Mutational series of a minibinder against a bacterial polyhydroxyalkanoic acid synthase

The target was polyhydroxyalkanoic acid synthase from bacteria.

Target sequence: MSNKITVTVPHNLGVETARKRLAERIEALQREYVDKVAQSEVIWSGDVATVRVAALGQTATAQMTVLPELVRIEVQLPWLLAKLSGALQGFISHNANDVLRIGAKKS

Starting minibinder sequence: SKKEAIKALKKAIKRNIKMIKEVKKKLEELDEDDEEEKMRLNIAAAQLAASLATNMLALIMLLIEEEDN

Computed backbone of the complex, before any changes:
Amino acid sequence: MSNKITVTVPHNLGVETARKRLAERIEALQREYVDKVAQSEVIWSGDVATVRVAALGQTATAQMTVLPELVRIEVQLPWLLAKLSGALQGFISHNANDVLRIGAKKS
Amino acid sequence: SKKEAIKALKKAIKRNIKMIKEVKKKLEELDEDDEEEKMRLNIAAAQLAASLATNMLALIMLLIEEEDN
Repeated sequence: MSNKITVTVPHNLGVETARKRLAERIEALQREYVDKVAQSEVIWSGDVATVRVAALGQTATAQMTVLPELVRIEVQLPWLLAKLSGALQGFISHNANDVLRIGAKKS
Repeated sequence: SKKEAIKALKKAIKRNIKMIKEVKKKLEELDEDDEEEKMRLNIAAAQLAASLATNMLALIMLLIEEEDN
């Protein structure tokens, strides 16, 4: 079982608009919430954003691929969680997937 | 509703931040010989990092379509 979570979120914005809004929203959340207690970094390569959040020595990484009609999100859990038992890792992965689906728009 | 989901995610992020601050303080005050507590705090930190990242991304995806309402 992979410790990576994959979710797709539909949109009707087009690549350019979606990319701009994602960049703006990521920056705003970094400044408003994350930078106070964690380190975060966003690196764009074409239409793929790699987002890294590190807190207290633990890092979560996500890639967001912007496509014309959807954004594909792939989340890698912190390495310490990957070393836990399968049952605990499964619980953590399931909860993360549920949260990301709240953000997804069903159509 | 979408507005209620946004509110809940912002609250969850604020709670993650508060708990990260609490874990940081406990790590700074930790007796270096207490390996059991150190492991518990590191596991809590990992869970919080994962939660913060996923909550942040979920909120971002809700917000990119907020103007469509």

All structures and binding effects described here, however plausible, were predicted by computation and not measured.

Trial 1 mutated A to M at position 46 and M to E at position 61, both in helix 2 of the binder. Predicted affinity fell sharply relative to the starting design, which remained the template. Binder A46 had rested against target Q58, P78, L80 and L81, and binder M61 against target V9, V71, I73 and G103. The mutant could not be placed reliably on the target. Crowding at 46 and a charge in nonpolar surroundings at 61 were both possible causes.

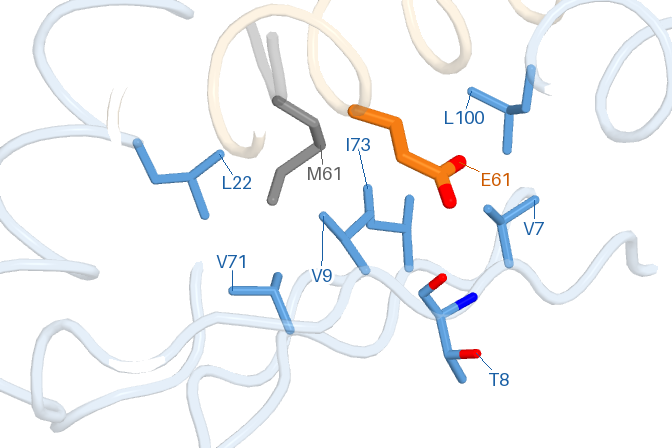
M to E at binder position 61, with the old side chain in gray, the new one in orange and target residues, including V9, V71 and I73, in blue. Dashes in these pictures mark polar contacts in a single prediction; the description keeps to bonds found in a majority of the models.

Trial 2 combined I to A at position 17, in helix 1, with A to S at position 50, in helix 2, and gave a poorer predicted binder. I17 had touched target Y33 and V37, whereas alanine reached only V37. S50 kept the contact with target P78, while binder A58 lost target V99. Either the reduced hydrophobic surface at 17 or the new hydroxyl beside a proline ring may have been responsible.

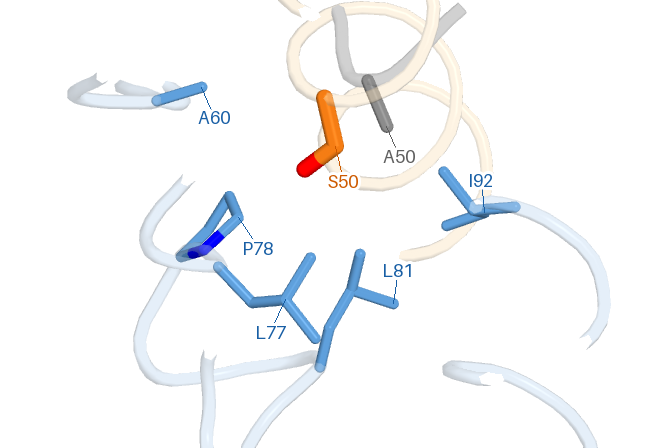
A to S at binder position 50, with target L77, P78 and L81.

In trial 3, L to A at position 9, in helix 1, accompanied I to F at position 64, at the end of helix 2. Predicted binding was reduced. The marginal contacts of L9 with target V99 and I102 disappeared. F64 retained the contacts with target R21 and L22, including a backbone hydrogen bond to R21, and added H11, L13, A18 and V71, but binder L52 lost target V34. The wider reach of the ring thus brought no net benefit in this pairing.

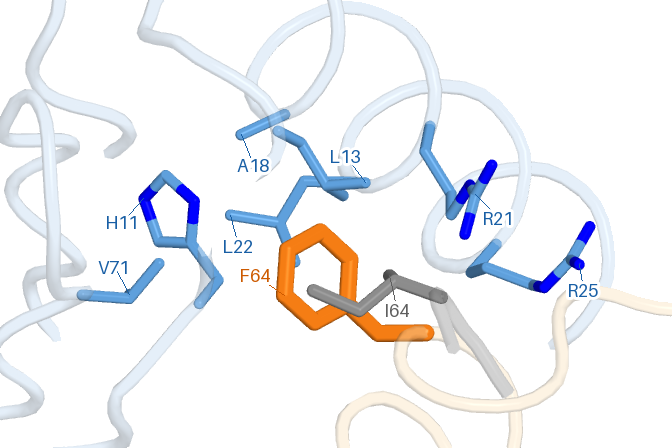
I to F at binder position 64, with target H11, L13, A18, R21 and L22.

Trial 4 changed M to Q at position 61 alone, and the variant was inferior by the score. Glutamine stayed against target V9 and I73 but gave up V71 and G103. As the two side chains are similar in size, the result suggested that a polar amide was poorly suited to this hydrophobic patch on the target's strands.

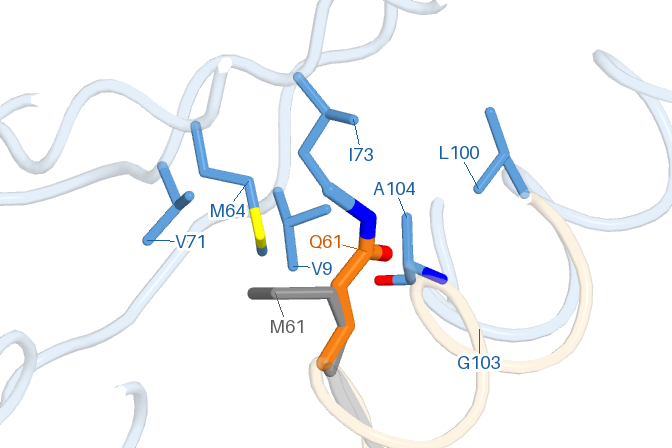
M to Q at binder position 61, with target V9, V71, I73 and G103.

Trial 5 introduced A to M at position 45, in helix 2. The predicted effect was strongly negative. The alanine methyl group had lain against target L56, and no dependable model of the complex was obtained with methionine. The longer side chain probably lacked room where the helix passed this target loop.

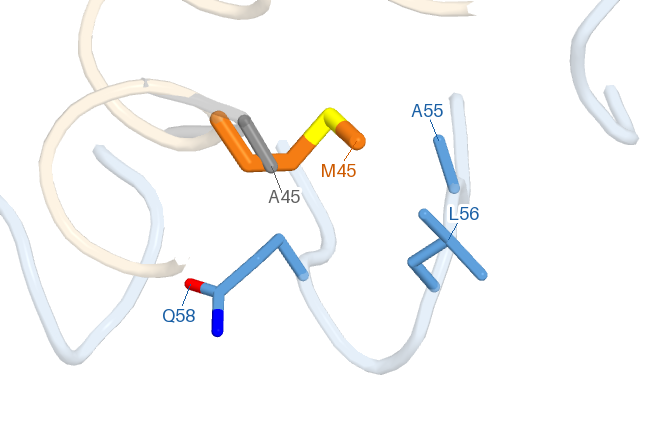
A to M at binder position 45, with target A55, L56 and Q58.

With V to I at position 23, in helix 1, trial 6 left predicted binding essentially unchanged. Both residues contacted target L56, and binder I64 picked up target A18 elsewhere. The site appeared to accept either branched hydrophobic side chain, and the template kept valine.

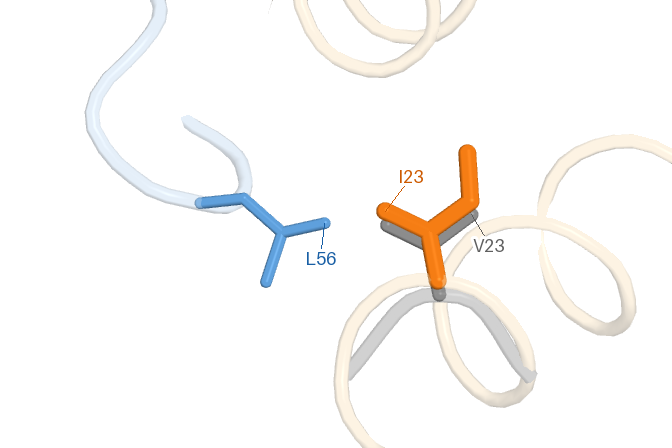
V to I at binder position 23, with target L56.

Trial 7 mutated A to W at position 45, and predicted affinity fell. Tryptophan extended beyond target L56 to Q58 and L81, but the binder shifted. Binder K21 gained target K36 and binder M56 gained target Y33, while binder I20 and V23 lost target L56 and binder A46 lost target Q58. Together with trial 5, this suggested that bulk at 45 disturbed the fit of both helices, although size alone did not explain why methionine fared worse.

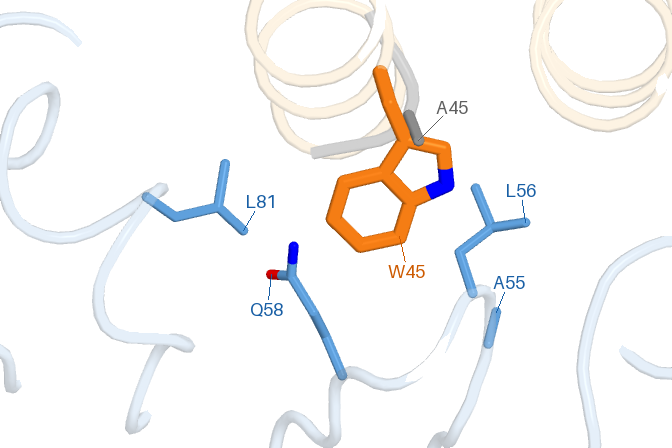
A to W at binder position 45, with target L56, Q58 and L81.

Trial 8 paired I to V at position 13 with K to I at position 24, both in helix 1. The result was a much poorer predicted binder. In the template, I13 had contacted target Y33 and K24 had contacted target L56, but the mutant's placement was too uncertain for comparison. Shortening one side chain and replacing a flexible, charged one with a branched hydrophobe could each have mattered; the original contacts did not explain so large a loss.

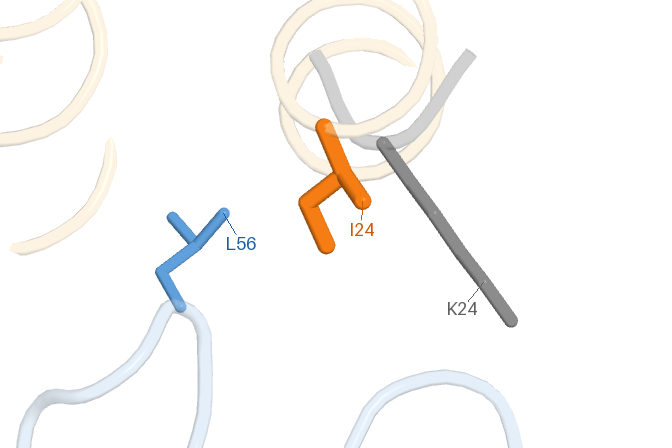
K to I at binder position 24, with target L56.

Trial 9 paired A to V at position 49 with M to W at position 56, both in helix 2. Predicted affinity rose, and this variant became the template. A49 had touched only target Q58, whereas valine also met V53, A55, T59 and A60. Binder M56 had touched only target L29, whereas tryptophan also met I26, Q30, V34, S40, V51 and V53. Binder L57 gained target V51 and I73, and M61 gained target L22, although binder A50 lost target P78 and L52 lost target V34 and V53. The larger side chains seemed to fill unused space along the target's strands and adjoining helix, but their contributions were not separated.

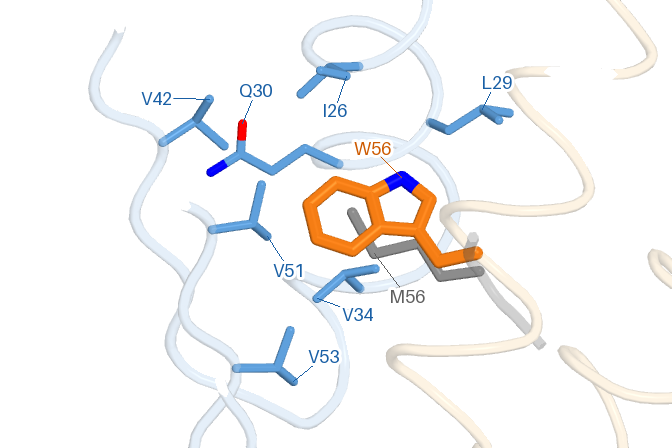
M to W at binder position 56, with target I26, L29, Q30, V34, V51 and V53.

Trial 10 changed I to A at position 60, one helical turn beyond W56. Predicted binding was greatly improved, and the mutation was carried forward. Isoleucine had contacted target L22, R25, I26 and L29, of which alanine kept R25 and I26. However, binder W56 now formed a hydrogen bond to the backbone of target I26 and reached V42, and binder L57 also gained target I26. Removing bulk probably let these neighbors settle more closely into the target, outweighing the contacts lost at 60 itself.

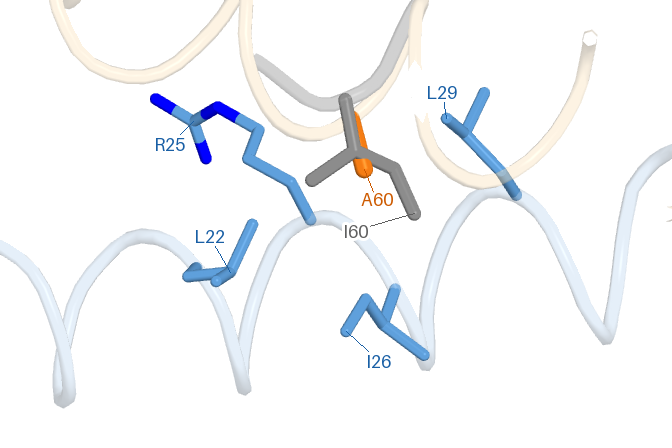
I to A at binder position 60, with target L22, R25, I26 and L29.

In trial 11, A to Q at position 58 and L to W at position 59, both in helix 2, had a neutral predicted effect. Binder A58 had only grazed target I73, while glutamine lay against target V7. Tryptophan kept the leucine's contact with target L29 and added Y33. These extra contacts conferred no evident advantage, and neither mutation was retained.

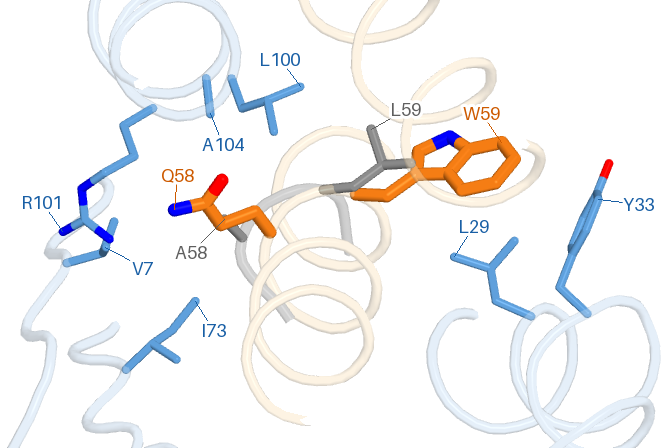
A to Q at binder position 58 and L to W at position 59, with target V7, L29, Y33 and I73.

Trial 12 combined M to I at position 19, in helix 1, with N to S at position 42, in helix 2. The variant was about equal to the template by the score and was not adopted. Neither residue at 19 engaged the target consistently, and both residues at 42 merely brushed target Q58 and L80. Although binder L27 gained target L56, the outcome was consistent with the peripheral location of both mutations.

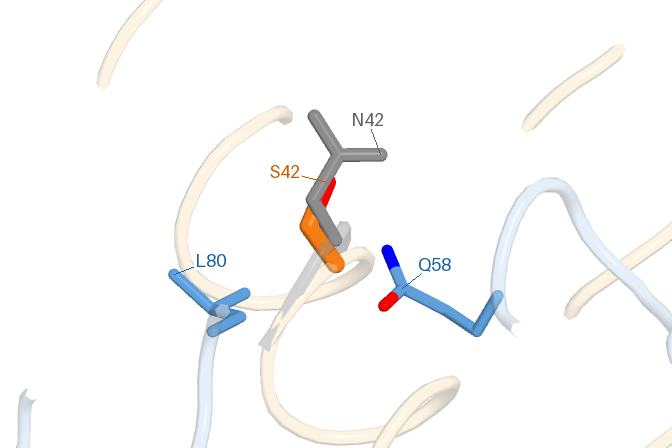
N to S at binder position 42, with target Q58 and L80.

Trial 13 introduced M to A at position 61 and produced a better predicted binder, which became the template. Alanine preserved the contacts with target V9 and V71 but not I73, and binder L57 lost target I26, so the contacts alone did not explain the gain. Considered with the glutamine and glutamate variants made on the starting design, the result suggested that this site favored a nonpolar residue but did not need a long one. A methyl group may have been easier to accommodate than flexible methionine.

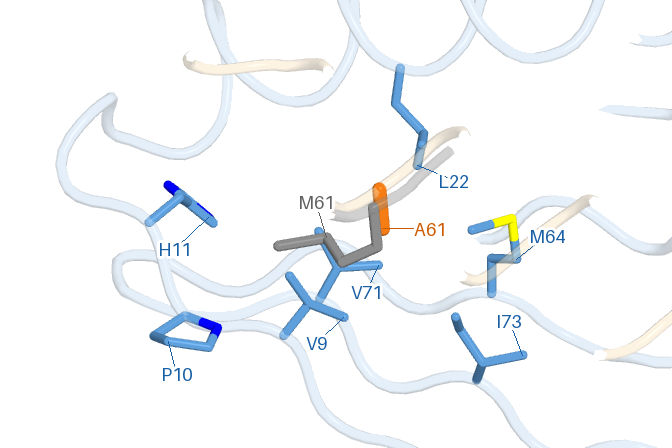
M to A at binder position 61, with target V9, V71 and I73.

Trial 14 made two mutations in helix 2, S to D at position 51 and L to V at position 59. Predicted affinity held about level, and the template was kept. Serine had made no persistent target contact, and aspartate only skimmed target I92, so its charge may have remained solvated. Valine maintained the contact with target L29, as leucine and tryptophan had, suggesting that position 59 tolerated hydrophobic residues of varied size.

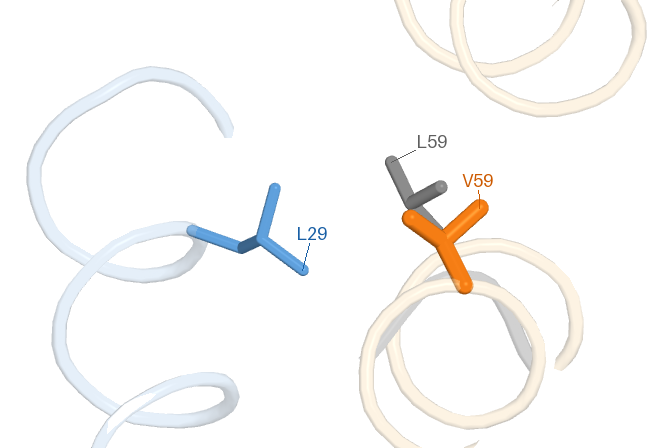
L to V at binder position 59, with target L29.

After A to Q at position 46 in trial 15, predicted binding was effectively unchanged. Glutamine formed a hydrogen bond to target Q58 and stayed against P78 and L81, but no longer met L80. Elsewhere, binder L27 gained target L56 and binder I43 lost target L84. The new bond may have only offset the lost packing and the cost of removing water from the amide. The template retained alanine.

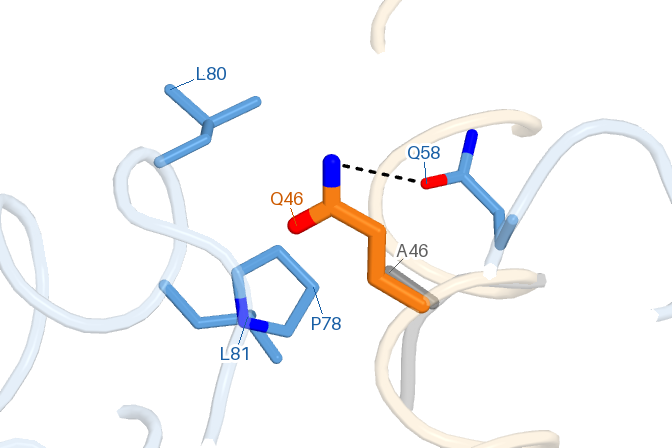
A to Q at binder position 46, with target Q58, P78, L80 and L81.

Trial 16 mutated I to V at position 64, giving a comparable predicted binder that was not carried forward. Valine lost target H11 but kept L13, A18, R21 and L22, along with the backbone hydrogen bond to R21. Binder M39 also gained target L80. The smaller branched side chain apparently supplied most of the packing provided by isoleucine.

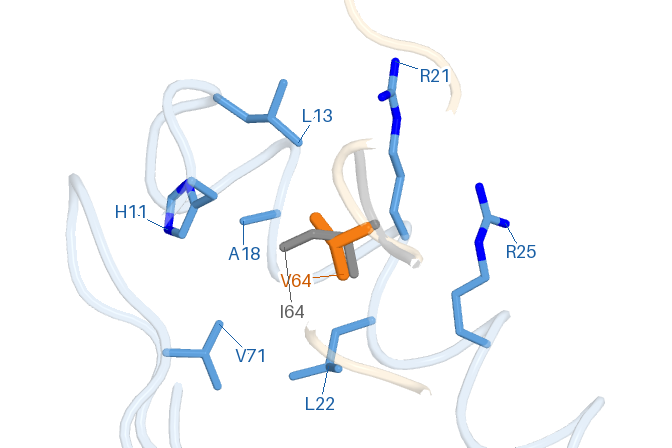
I to V at binder position 64, with target H11, L13, A18, R21 and L22.

Trial 17 combined E to A at position 4 with K to R at position 21, both in helix 1. The predicted effect was negligible, and the template stood. Position 4 had no sustained target contact with either residue. Arginine at 21 lay against target V37 just as lysine had, presumably through the aliphatic stem that both possess.

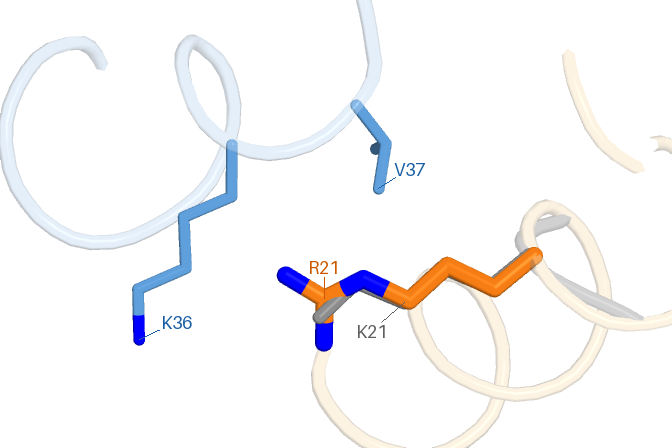
K to R at binder position 21 in the double mutant, with target K36 and V37.

Trial 18 made K to R at position 21 alone, and predicted affinity again stayed about the same. The contact with target V37 persisted, and the template kept lysine. This made it unlikely that the previous trial had concealed opposing effects of its two mutations.

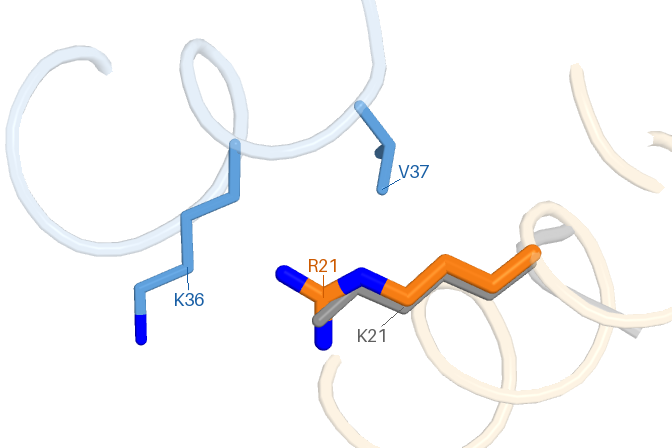
K to R at binder position 21 as a single mutation, with target K36 and V37.

Trial 19 paired L to H at position 57, in helix 2, with E to L at position 65, in the following loop. The variant was far inferior by the score. Histidine kept the leucine's contacts with target V51, M64 and I73, but placed a polar ring among them. E65 had contacted target H11 and L13 and formed a hydrogen bond to the backbone of N12; leucine touched target V9 and H11 without that bond. Binder L63 also lost its backbone hydrogen bond to target R25, and I64 lost target H11. Burial of a polar group, loosening of the binder's C-terminal end, or both could have caused the decline.

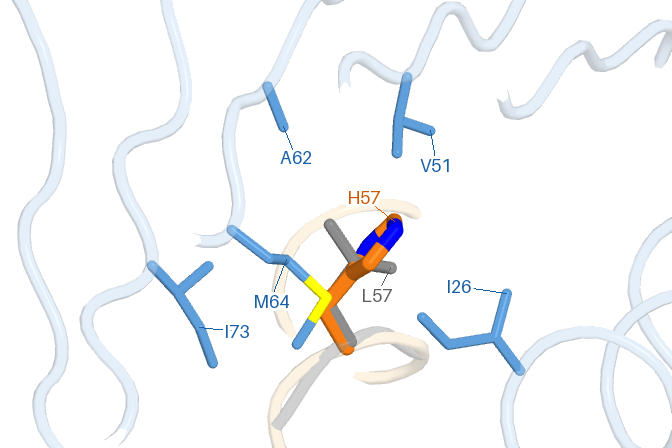
L to H at binder position 57, with target V51, M64 and I73.

The best design overall was the template established in trial 13. It carried A to V at position 49, M to W at position 56, I to A at position 60 and M to A at position 61. It was a far better predicted binder than the starting design, and its interface was modelled with confidence.

Final minibinder sequence: SKKEAIKALKKAIKRNIKMIKEVKKKLEELDEDDEEEKMRLNIAAAQLVASLATNWLALAALLIEEEDN

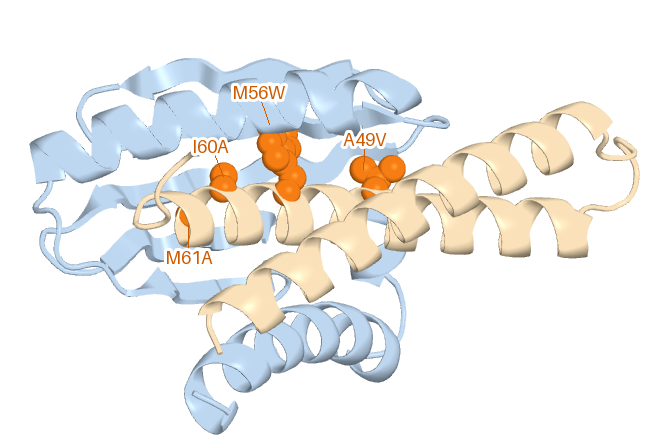
The whole final complex, with the target in pale blue, the binder in pale orange and side chains that differ from the start as orange spheres.

Taken together, the predictions favored a largely nonpolar face on helix 2, with large and small side chains in particular places. Binder V49 lay against target V53, A55 and Q58 to A60, and binder W56 fitted between the target's helix and strands, with a hydrogen bond to the I26 backbone; these two were supported as a pair. Alanine was preferred at binder positions 60 and 61, facing target R25 and I26 and target V9 and V71, respectively, and at 45, beside target L56. Leucine at 57 and isoleucine or valine at 64 supplied further hydrophobic packing. Helix 1 covered target Y33, V37 and L56 with branched hydrophobic residues at 13, 17, 20 and 23 and lysines at 14, 21 and 24. Near the C terminus, binder L63 to E66 made hydrogen bonds with target N12, R21 and R25, and binder D68 formed a salt bridge with R25.

The predictions disfavored bulk at binder positions 45 and 60 and a polar side chain at 61. Paired mutations also argued, less specifically, for caution with a polar residue at 57, loss of the E65 hydrogen bond, and changes to the helix 1 contacts at 13, 17 and 24. The substitutions tried at 21, 23, 58 and 59 made little difference, and added contacts alone were an unreliable guide to higher predicted affinity.